Interviewer: The target is the catalytic chain of ferredoxin-thioredoxin reductase from green plants: MRKFSEQYARKSGTYFCVDKGVTSVVIKGLADHKDSLGAPLCPCRHYDDKSAEAGQGFWNCPCVPMRERKECHCMLFLTPENDFAGRDQTITLDEIRETTANM

The starting binder is a nanobody, numbered sequentially along its chain: QLQLQESGPGLVKPSETLSLTCTVSGGILGGPFIYLGWIRQPPGKGLEWIGHIDHEGTTEYNPSLENRVTISVDTSKNQFSLKLSSVTAADTAVYYCARILKLGGGDDDFVYRGQGTLVTVSS

Folding the sequences together gives this model.
């Protein structure tokens, strides 16, 4: 999911959060959902039935709100005018390990 | 790089108010799944959750402490704070501030904890 997120940030003209801990946790959540559900269901929302939502696809990353309105509820893909947007469209494996090591 | 640093008096007299501040650098204090919290560990005992505050100012406190606890945020200083009133020797502990990411409405919690600061309640 890391490479996918970098590619989509570039394609959509969006940026990762100034807080790479947020970016790292969301990328891990997407990867975990891809492994467990077969689809990258948004990790930042509560669902009554995750398998049903993953099957419908509305909240599979990049979700319908993100594709249509650049509205990312995970703060993974942020428009440049968003106060939480960083300057990066990349995140390395070392950065993910470092930002999650103290958890 | 996210860093949380606790600050405040290391010694508090009984019946007074324990007051601590957490300064956050390299990270954000607010966002829809971001929570700011306090945890403590009395000497020789396990960790005890004190409470947390969300980006809208909604607080949730440990029921055993809720009548004495206040958590607040100062976004202009990148700080949040703990006040625990009417302290006794039982409140002696290492106090940790934490940034909590609650994904899936609390299905998965990711806690980044500060290094901790010892507060001793003594005459």
């Amino acid at each position: 999911m890391r490479k996918f997120s970098e590619q989509y940030a570039r394609k959509s003209g969006t940026y990762f959060c100034v807080d790479k801990g947020v970016t790292s946790v969301v990328i891990k959540g997407l990867a975990d959902h891809k492994d467990s559900l077969g689809a990258p269901l948004c990790p930042c929302r509560h669902y009554d039935d995750k398998s049903a939502e993953a099957g419908q696809g509305f909240w599979n990353c990049p979700c319908v709100p993100m594709r249509e309105r650049k509205e990312c509820h995970c703060m993974l893909f942020l428009t440049p005018e968003n106060d939480f947007a960083g300057r990066d469209q990349t995140i390395t494996l070392d950065e993910i390990r470092e930002t999650t090591a103290n958890m | 790089q996210l860093q949380l640093q606790e600050s405040g008096p290391g010694l508090v007299k009984p019946s007074e108010t324990l007051s601590l501040t957490c300064t956050v650098s390299g990270g954000i204090l607010g966002g829809p799944f971001i929570y700011l919290g306090w945890i403590r560990q009395p000497p020789g005992k396990g960790l005890e959750w004190i409470g947390h505050i969300d980006h809208e100012g909604t607080t949730e406190y440990n029921p055993s402490l809720e009548n004495r606890v206040t958590i607040s945020v100062d976004t202009s200083k990148n700080q949040f704070s703990l006040k625990l009133s009417s302290v006794t020797a039982a409140d002696t502990a290492v106090y940790y501030c934490a940034r909590i990411l609650k994904l899936g409405g609390g299905d998965d919690d990711f806690v980044y904890r500060g290094q901790g600061t010892l507060v001793t309640v003594s005459s």

Designer: Every structure and change in binding here comes from prediction, not measurement.

Interviewer: The first round is L103->F, in the binder's CDR3 loop, where leucine rests against target V25. Does it reduce affinity?

Designer: Yes, predicted affinity decreases, so leucine stays. The variant has no reliably modelled pose, but a rigid aromatic ring may fit this spot less well than leucine.

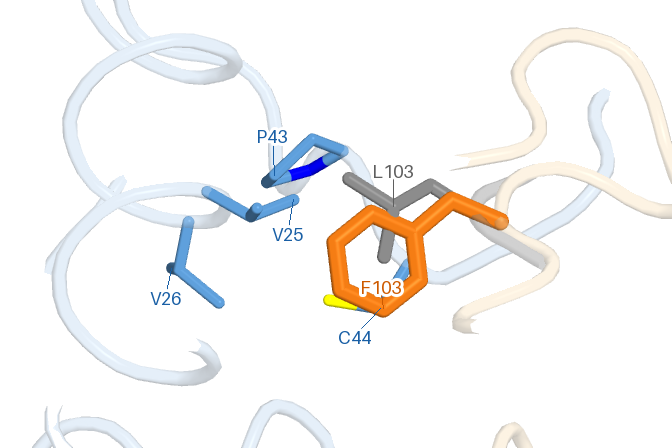
Binder L103->F, with the old side chain gray, the new one orange, and target V25, V26, P43 and C44 blue. Here and below, any dashes link polar atoms that lie close in one sampled model; some don't hold up in repeat predictions, and the text doesn't count them.

Interviewer: In CDR1, G30 grazes target M75 and F84. What does G30->I mean for target engagement?

Designer: Probably weaker engagement, by the prediction, so glycine stays. No dependable pose emerges to explain it. Perhaps the branched isoleucine restricts the shapes this loop can take.

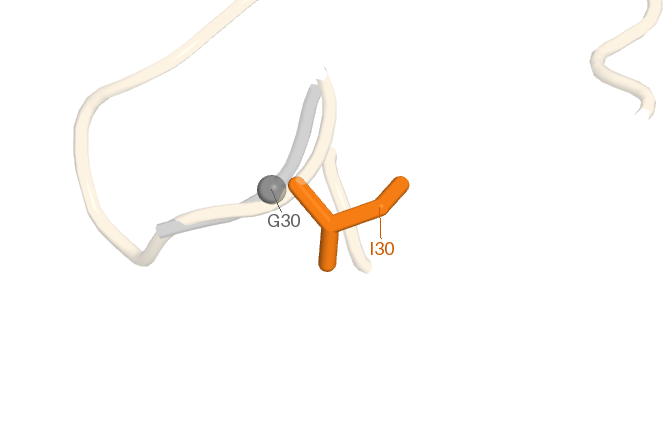
Binder G30->I, with no target residue close enough to draw.

Interviewer: V111 in CDR3 only brushes target N102 and M103. Would V111->H hurt the binder's grip?

Designer: No, binding is expected to hold steady, and valine is retained. Histidine brushes the same residues, which suggests this side chain contributes little to the interface.

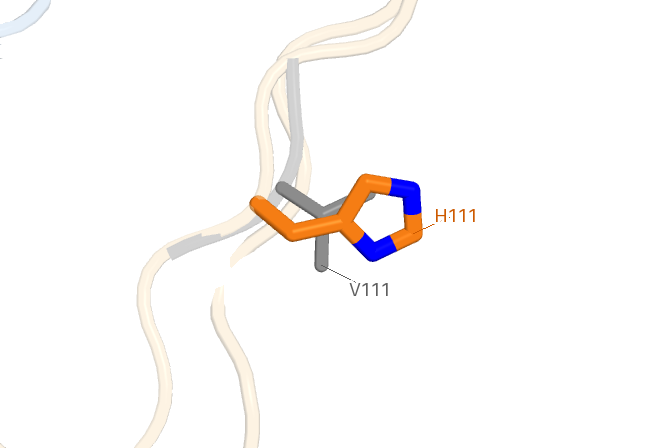
Binder V111->H, with no target residue near enough to show.

Interviewer: G104 in CDR3 makes a backbone-to-backbone hydrogen bond with target P43. Up, down or flat: how does G104->L affect binding?

Designer: Flat, as predicted binding goes, so it isn't kept. Leucine lies against target R45, while the backbone of binder G105 gains hydrogen bonds to target H33, P43 and R45. The original bond from position 104 goes, as does the one between binder Y112 and target N102. The gains and losses may cancel.

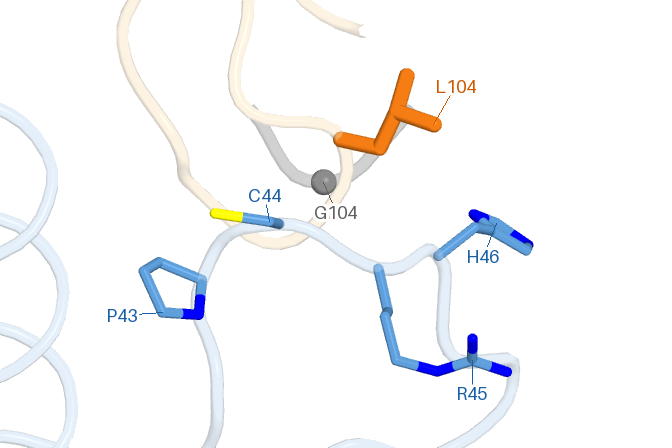
Binder G104->L beside target P43, C44, R45 and H46.

Interviewer: Next along the loop, G105 lightly touches target R45 and H46. Would G105->S be a step backward?

Designer: No, the prediction is more like standing still. Serine hydrogen-bonds to the target backbone at P43 and R45, sits against target P43 and Y47, and reaches target K50 through its own backbone. Binder Y112 again loses its bond to target N102. The new polar contacts may only repay the cost of shedding water, and glycine stays.

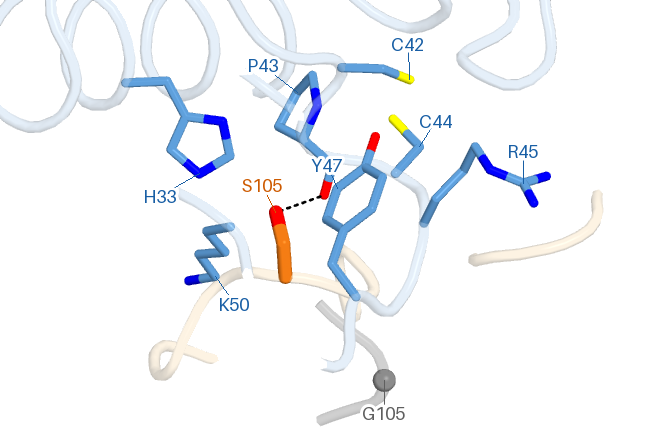
Binder G105->S, with the old binder laid onto the new pose, near target H33, P43, R45, Y47 and K50.

Interviewer: Now G30->F and F33->L in CDR1 come with H55->Y in CDR2. G30 skims target M75 and F84, F33 nestles against target V22, C44, C74 and M75, and H55 has no lasting contact. Does this reduce affinity?

Designer: Yes, computed affinity falls sharply, and none of them is kept. There is no trustworthy pose to inspect. Losing the ring of F33 from a hydrophobic patch is a plausible cause, but this round can't separate the substitutions.

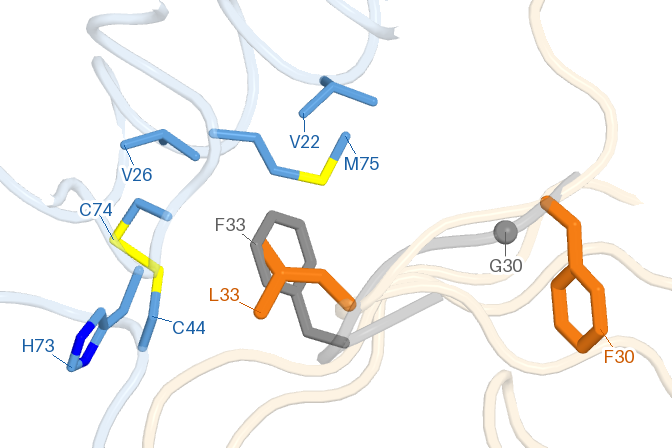
Binder F33->L and G30->F with target V22, V26, C44, H73, C74 and M75.

Interviewer: Within CDR1, take G26->A, G30->E and P32->N together. G26 grazes target D19, G30 grazes target M75 and F84, and P32 leans on that same methionine. What happens to engagement?

Designer: It is predicted to weaken, so the start remains the best design so far. The bound arrangement is uncertain. Replacing glycines and a proline could reshape the loop, and polar side chains may suit these greasy neighbours poorly, but no single substitution can be blamed.

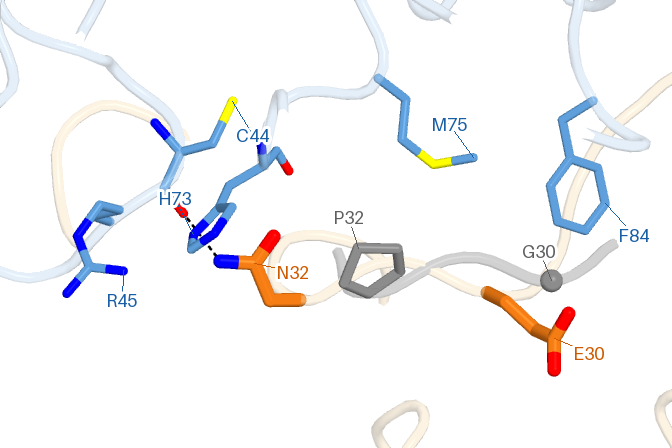
Binder P32->N and G30->E with target C44, R45, H73, M75 and F84.

Interviewer: Back to binder G104 and its backbone bond with target P43. Would G104->Y hurt the grip?

Designer: Yes, it would greatly weaken predicted binding, so it is dropped. No convincing pose results. Since leucine is tolerated here, glycine isn't essential; the trouble may be accommodating tyrosine's longer, rigid side chain.

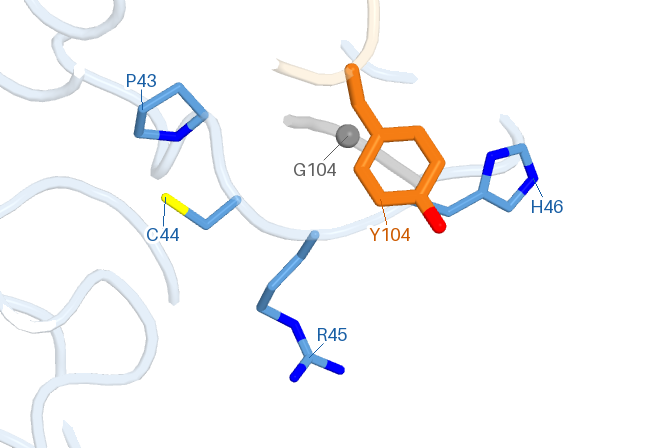
Binder G104->Y beside target P43, C44, R45 and H46.

Interviewer: At the end of CDR3, Y112 lies against target N102 and hydrogen-bonds to it. Is binding up, down or flat with Y112->A?

Designer: Up in the prediction, making this the best design so far. Alanine hardly reaches target N102, so the contacts don't explain the gain. Possibly the tyrosine's bulk costs more than its hydrogen bond returns.

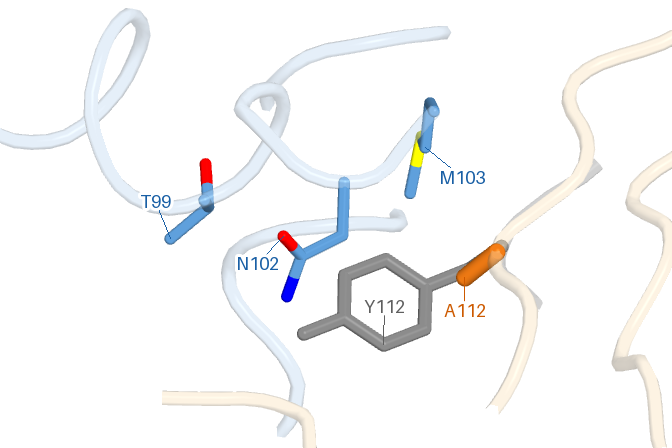
Binder Y112->A with target T99, N102 and M103.

Interviewer: With A112 carried forward, consider F33->I, replacing the ring that meets target V22, C44, C74 and M75. Is that a step backward?

Designer: Yes, modelled binding worsens, and phenylalanine stays. Isoleucine keeps only target C44 from that patch, probably because it can't span the surface the ring covers. Binder D108 also ends up near target D32, and their negative charges may repel.

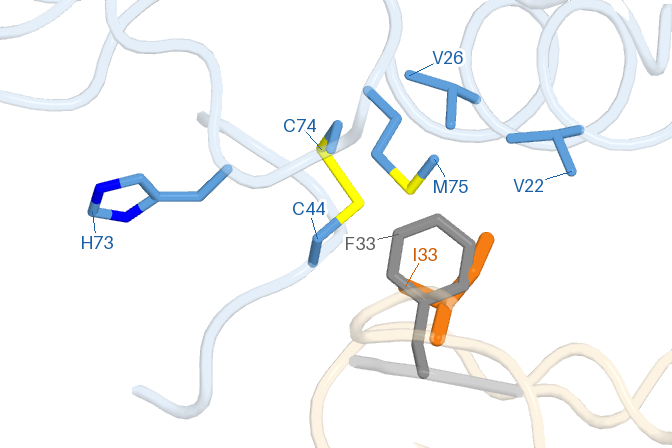
Binder F33->I among target V22, V26, C44, H73, C74 and M75.

Interviewer: G106 in CDR3 makes no consistent contact with the target. Does G106->L reduce affinity?

Designer: No, predicted affinity increases, and L106 joins A112 in the best design so far. Leucine settles against target G29, H33 and P43. Binder L103 now reaches target C44, and the backbone of binder G105 bonds to target H33 and P43. Binder G104 gives up its bond to target P43, and binder D107 loses its salt bridge to target K50. The added packing and new backbone bonds seem to outweigh those losses.

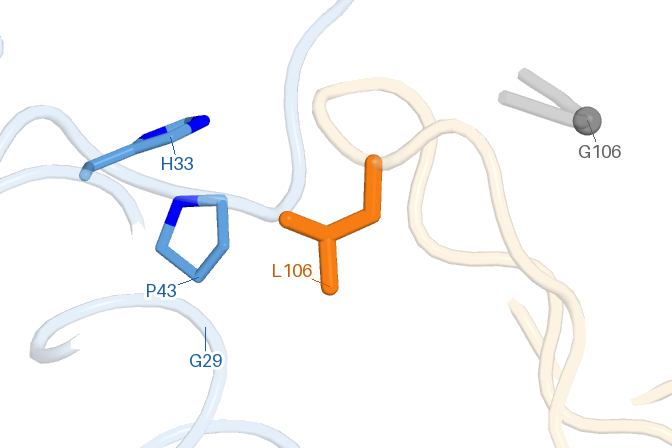
Binder G106->L, with the old binder laid onto the new pose, near target G29, H33 and P43.

Interviewer: Binder V111 still only skims target N102 and M103. What is the consequence of V111->T for engagement?

Designer: No change is expected, so the best design so far keeps valine. Threonine has a similar shape and makes the same glancing contacts. As with histidine, added polarity seems to matter little at this edge.

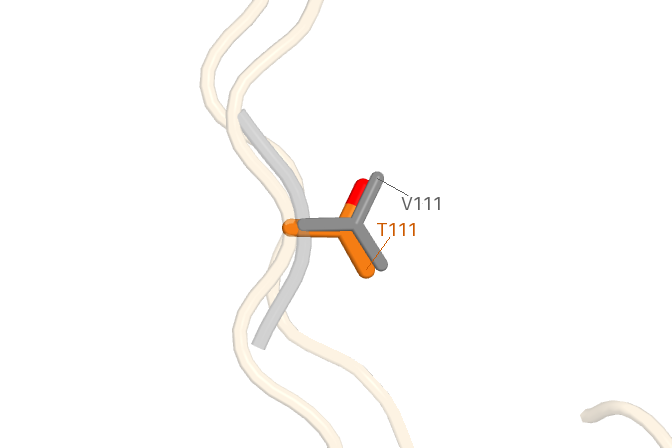
Binder V111->T, with no target residue within drawing range.

Interviewer: Now combine L101->F, D108->N and V111->T in CDR3. L101 presses on target V22 and V25, D108 has no stable contact, and V111 brushes target N102 and M103. Would this hurt the grip?

Designer: No, it is predicted to improve it, and all three are carried forward. Phenylalanine keeps target V22 and V25 and extends to G21 and M103. Binder N108 has no stable contact either, and T111 stays peripheral. Broader coverage by the ring is the likely reason, and V111->T alone makes no evident difference, but removing the charge at 108 could also contribute.

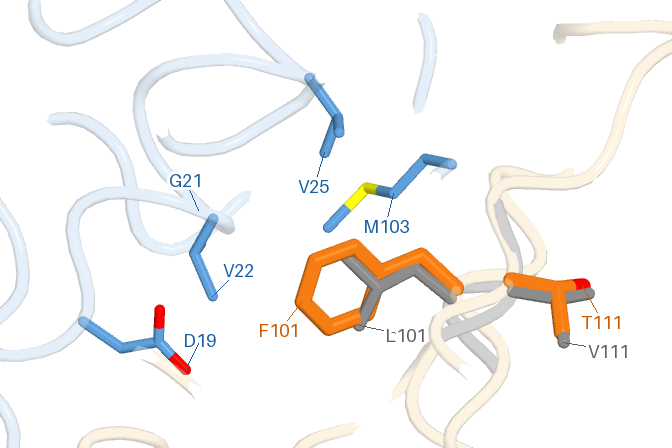
Binder L101->F and V111->T with target D19, G21, V22, V25 and M103.

Interviewer: Binder L103 now sits against target V25, P43 and C44. Up, down or flat for L103->D?

Designer: Far down, by the prediction, so leucine stays. No reliable pose is available, but aspartate would bring a charge into a nonpolar patch, where it would probably lose water without gaining a partner.

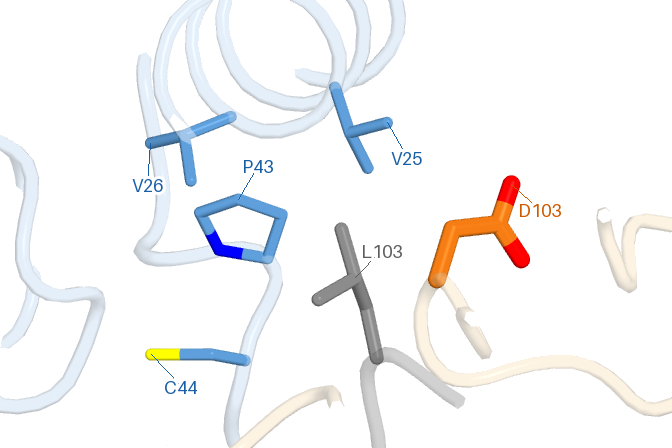
Binder L103->D beside target V25, V26, P43 and C44.

Interviewer: L103->V puts a smaller hydrophobic residue at that same contact with target V25, P43 and C44. Would it be a step backward?

Designer: Yes, a large one in predicted binding, and it isn't kept. Valine touches target V25 and P43 but misses C44. Binder G105 loses its backbone bonds to target P43, R45 and K50. Binder G104 regains its bond to target P43, and binder I28 and F33 pick up target M75 and V26 respectively, apparently without compensating. Leucine's reach may be what seats the neighbouring backbone.

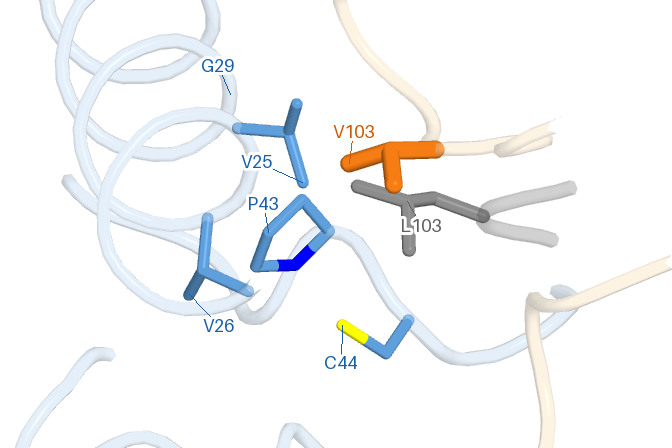
Binder L103->V beside target V25, V26, G29, P43 and C44.

Interviewer: Take G30->F, N108->Y and T111->V together. On the binder, G30 grazes target M75 and F84, N108 has no regular partner, and T111 skims target N102 and M103. Does this reduce affinity?

Designer: No, computed affinity seems steady, so the set isn't adopted. Binder Y108 hydrogen-bonds to target D32, F30 just reaches target F84, and V111 makes the same light contacts, while F33 loses target C44. These effects may offset each other. Position 30 can evidently hold a large residue, at least in this combination.

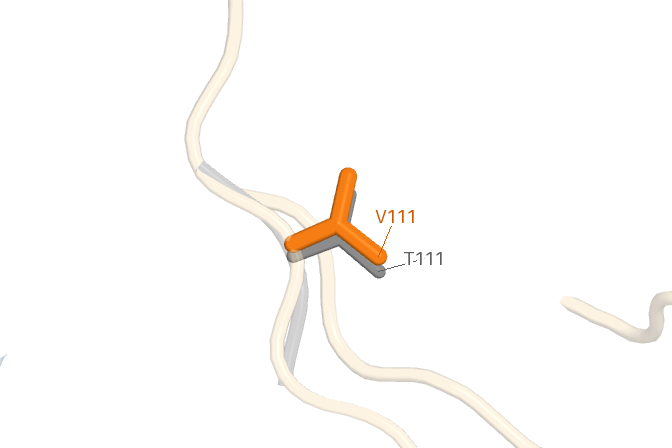
Binder T111->V, with no target residue close enough to appear.

Interviewer: Which design is best overall?

Designer: The one carrying L101->F, G106->L, D108->N, V111->T and Y112->A. It is predicted to bind far better than the start, and its interface is modelled with confidence.

Its sequence is: QLQLQESGPGLVKPSETLSLTCTVSGGILGGPFIYLGWIRQPPGKGLEWIGHIDHEGTTEYNPSLENRVTISVDTSKNQFSLKLSSVTAADTAVYYCARIFKLGGLDNDFTARGQGTLVTVSS

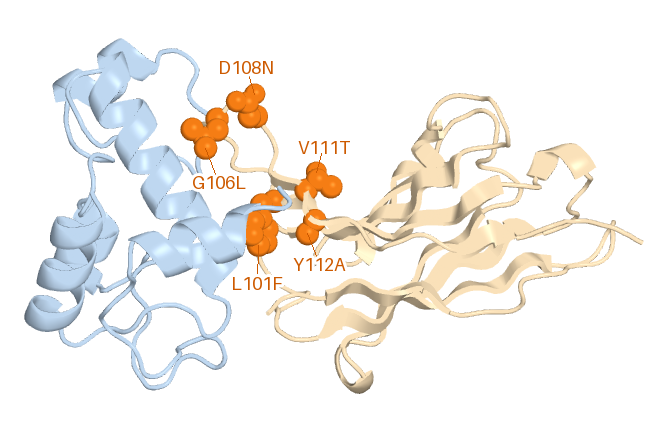
The whole final complex, with the target pale blue, the binder pale orange, and side chains that differ from the start as orange spheres.

Interviewer: What does this target want from a binder?

Designer: The predictions favor broad hydrophobic coverage of the target helix around V22 and V25 and the loop around P43 and C44. On the binder, that means an aromatic F33 against target V22, C44 and C74, and leucine at 103 spanning target V25, P43 and C44. Another leucine at 106 covers target G29, H33 and P43. Binder F101 and F110 both meet target V25 and M103, though F101 appears only in a combination and F110 is never varied.

Polar contacts border that packing. The backbone of binder G105 bonds to target H33, P43, R45 and K50. Target D19 takes a salt bridge from binder R99 and a backbone bond from binder I28, both also unvaried. At the edge, the predictions prefer alanine to tyrosine at binder position 112 and accept valine, threonine or histidine at 111.

They argue against aspartate, valine or phenylalanine at binder position 103, tyrosine at 104, isoleucine at 30, and giving up the ring at 33. Extra hydrogen bonds don't reliably improve predicted binding here; the fit of the nonpolar side chains appears to matter more.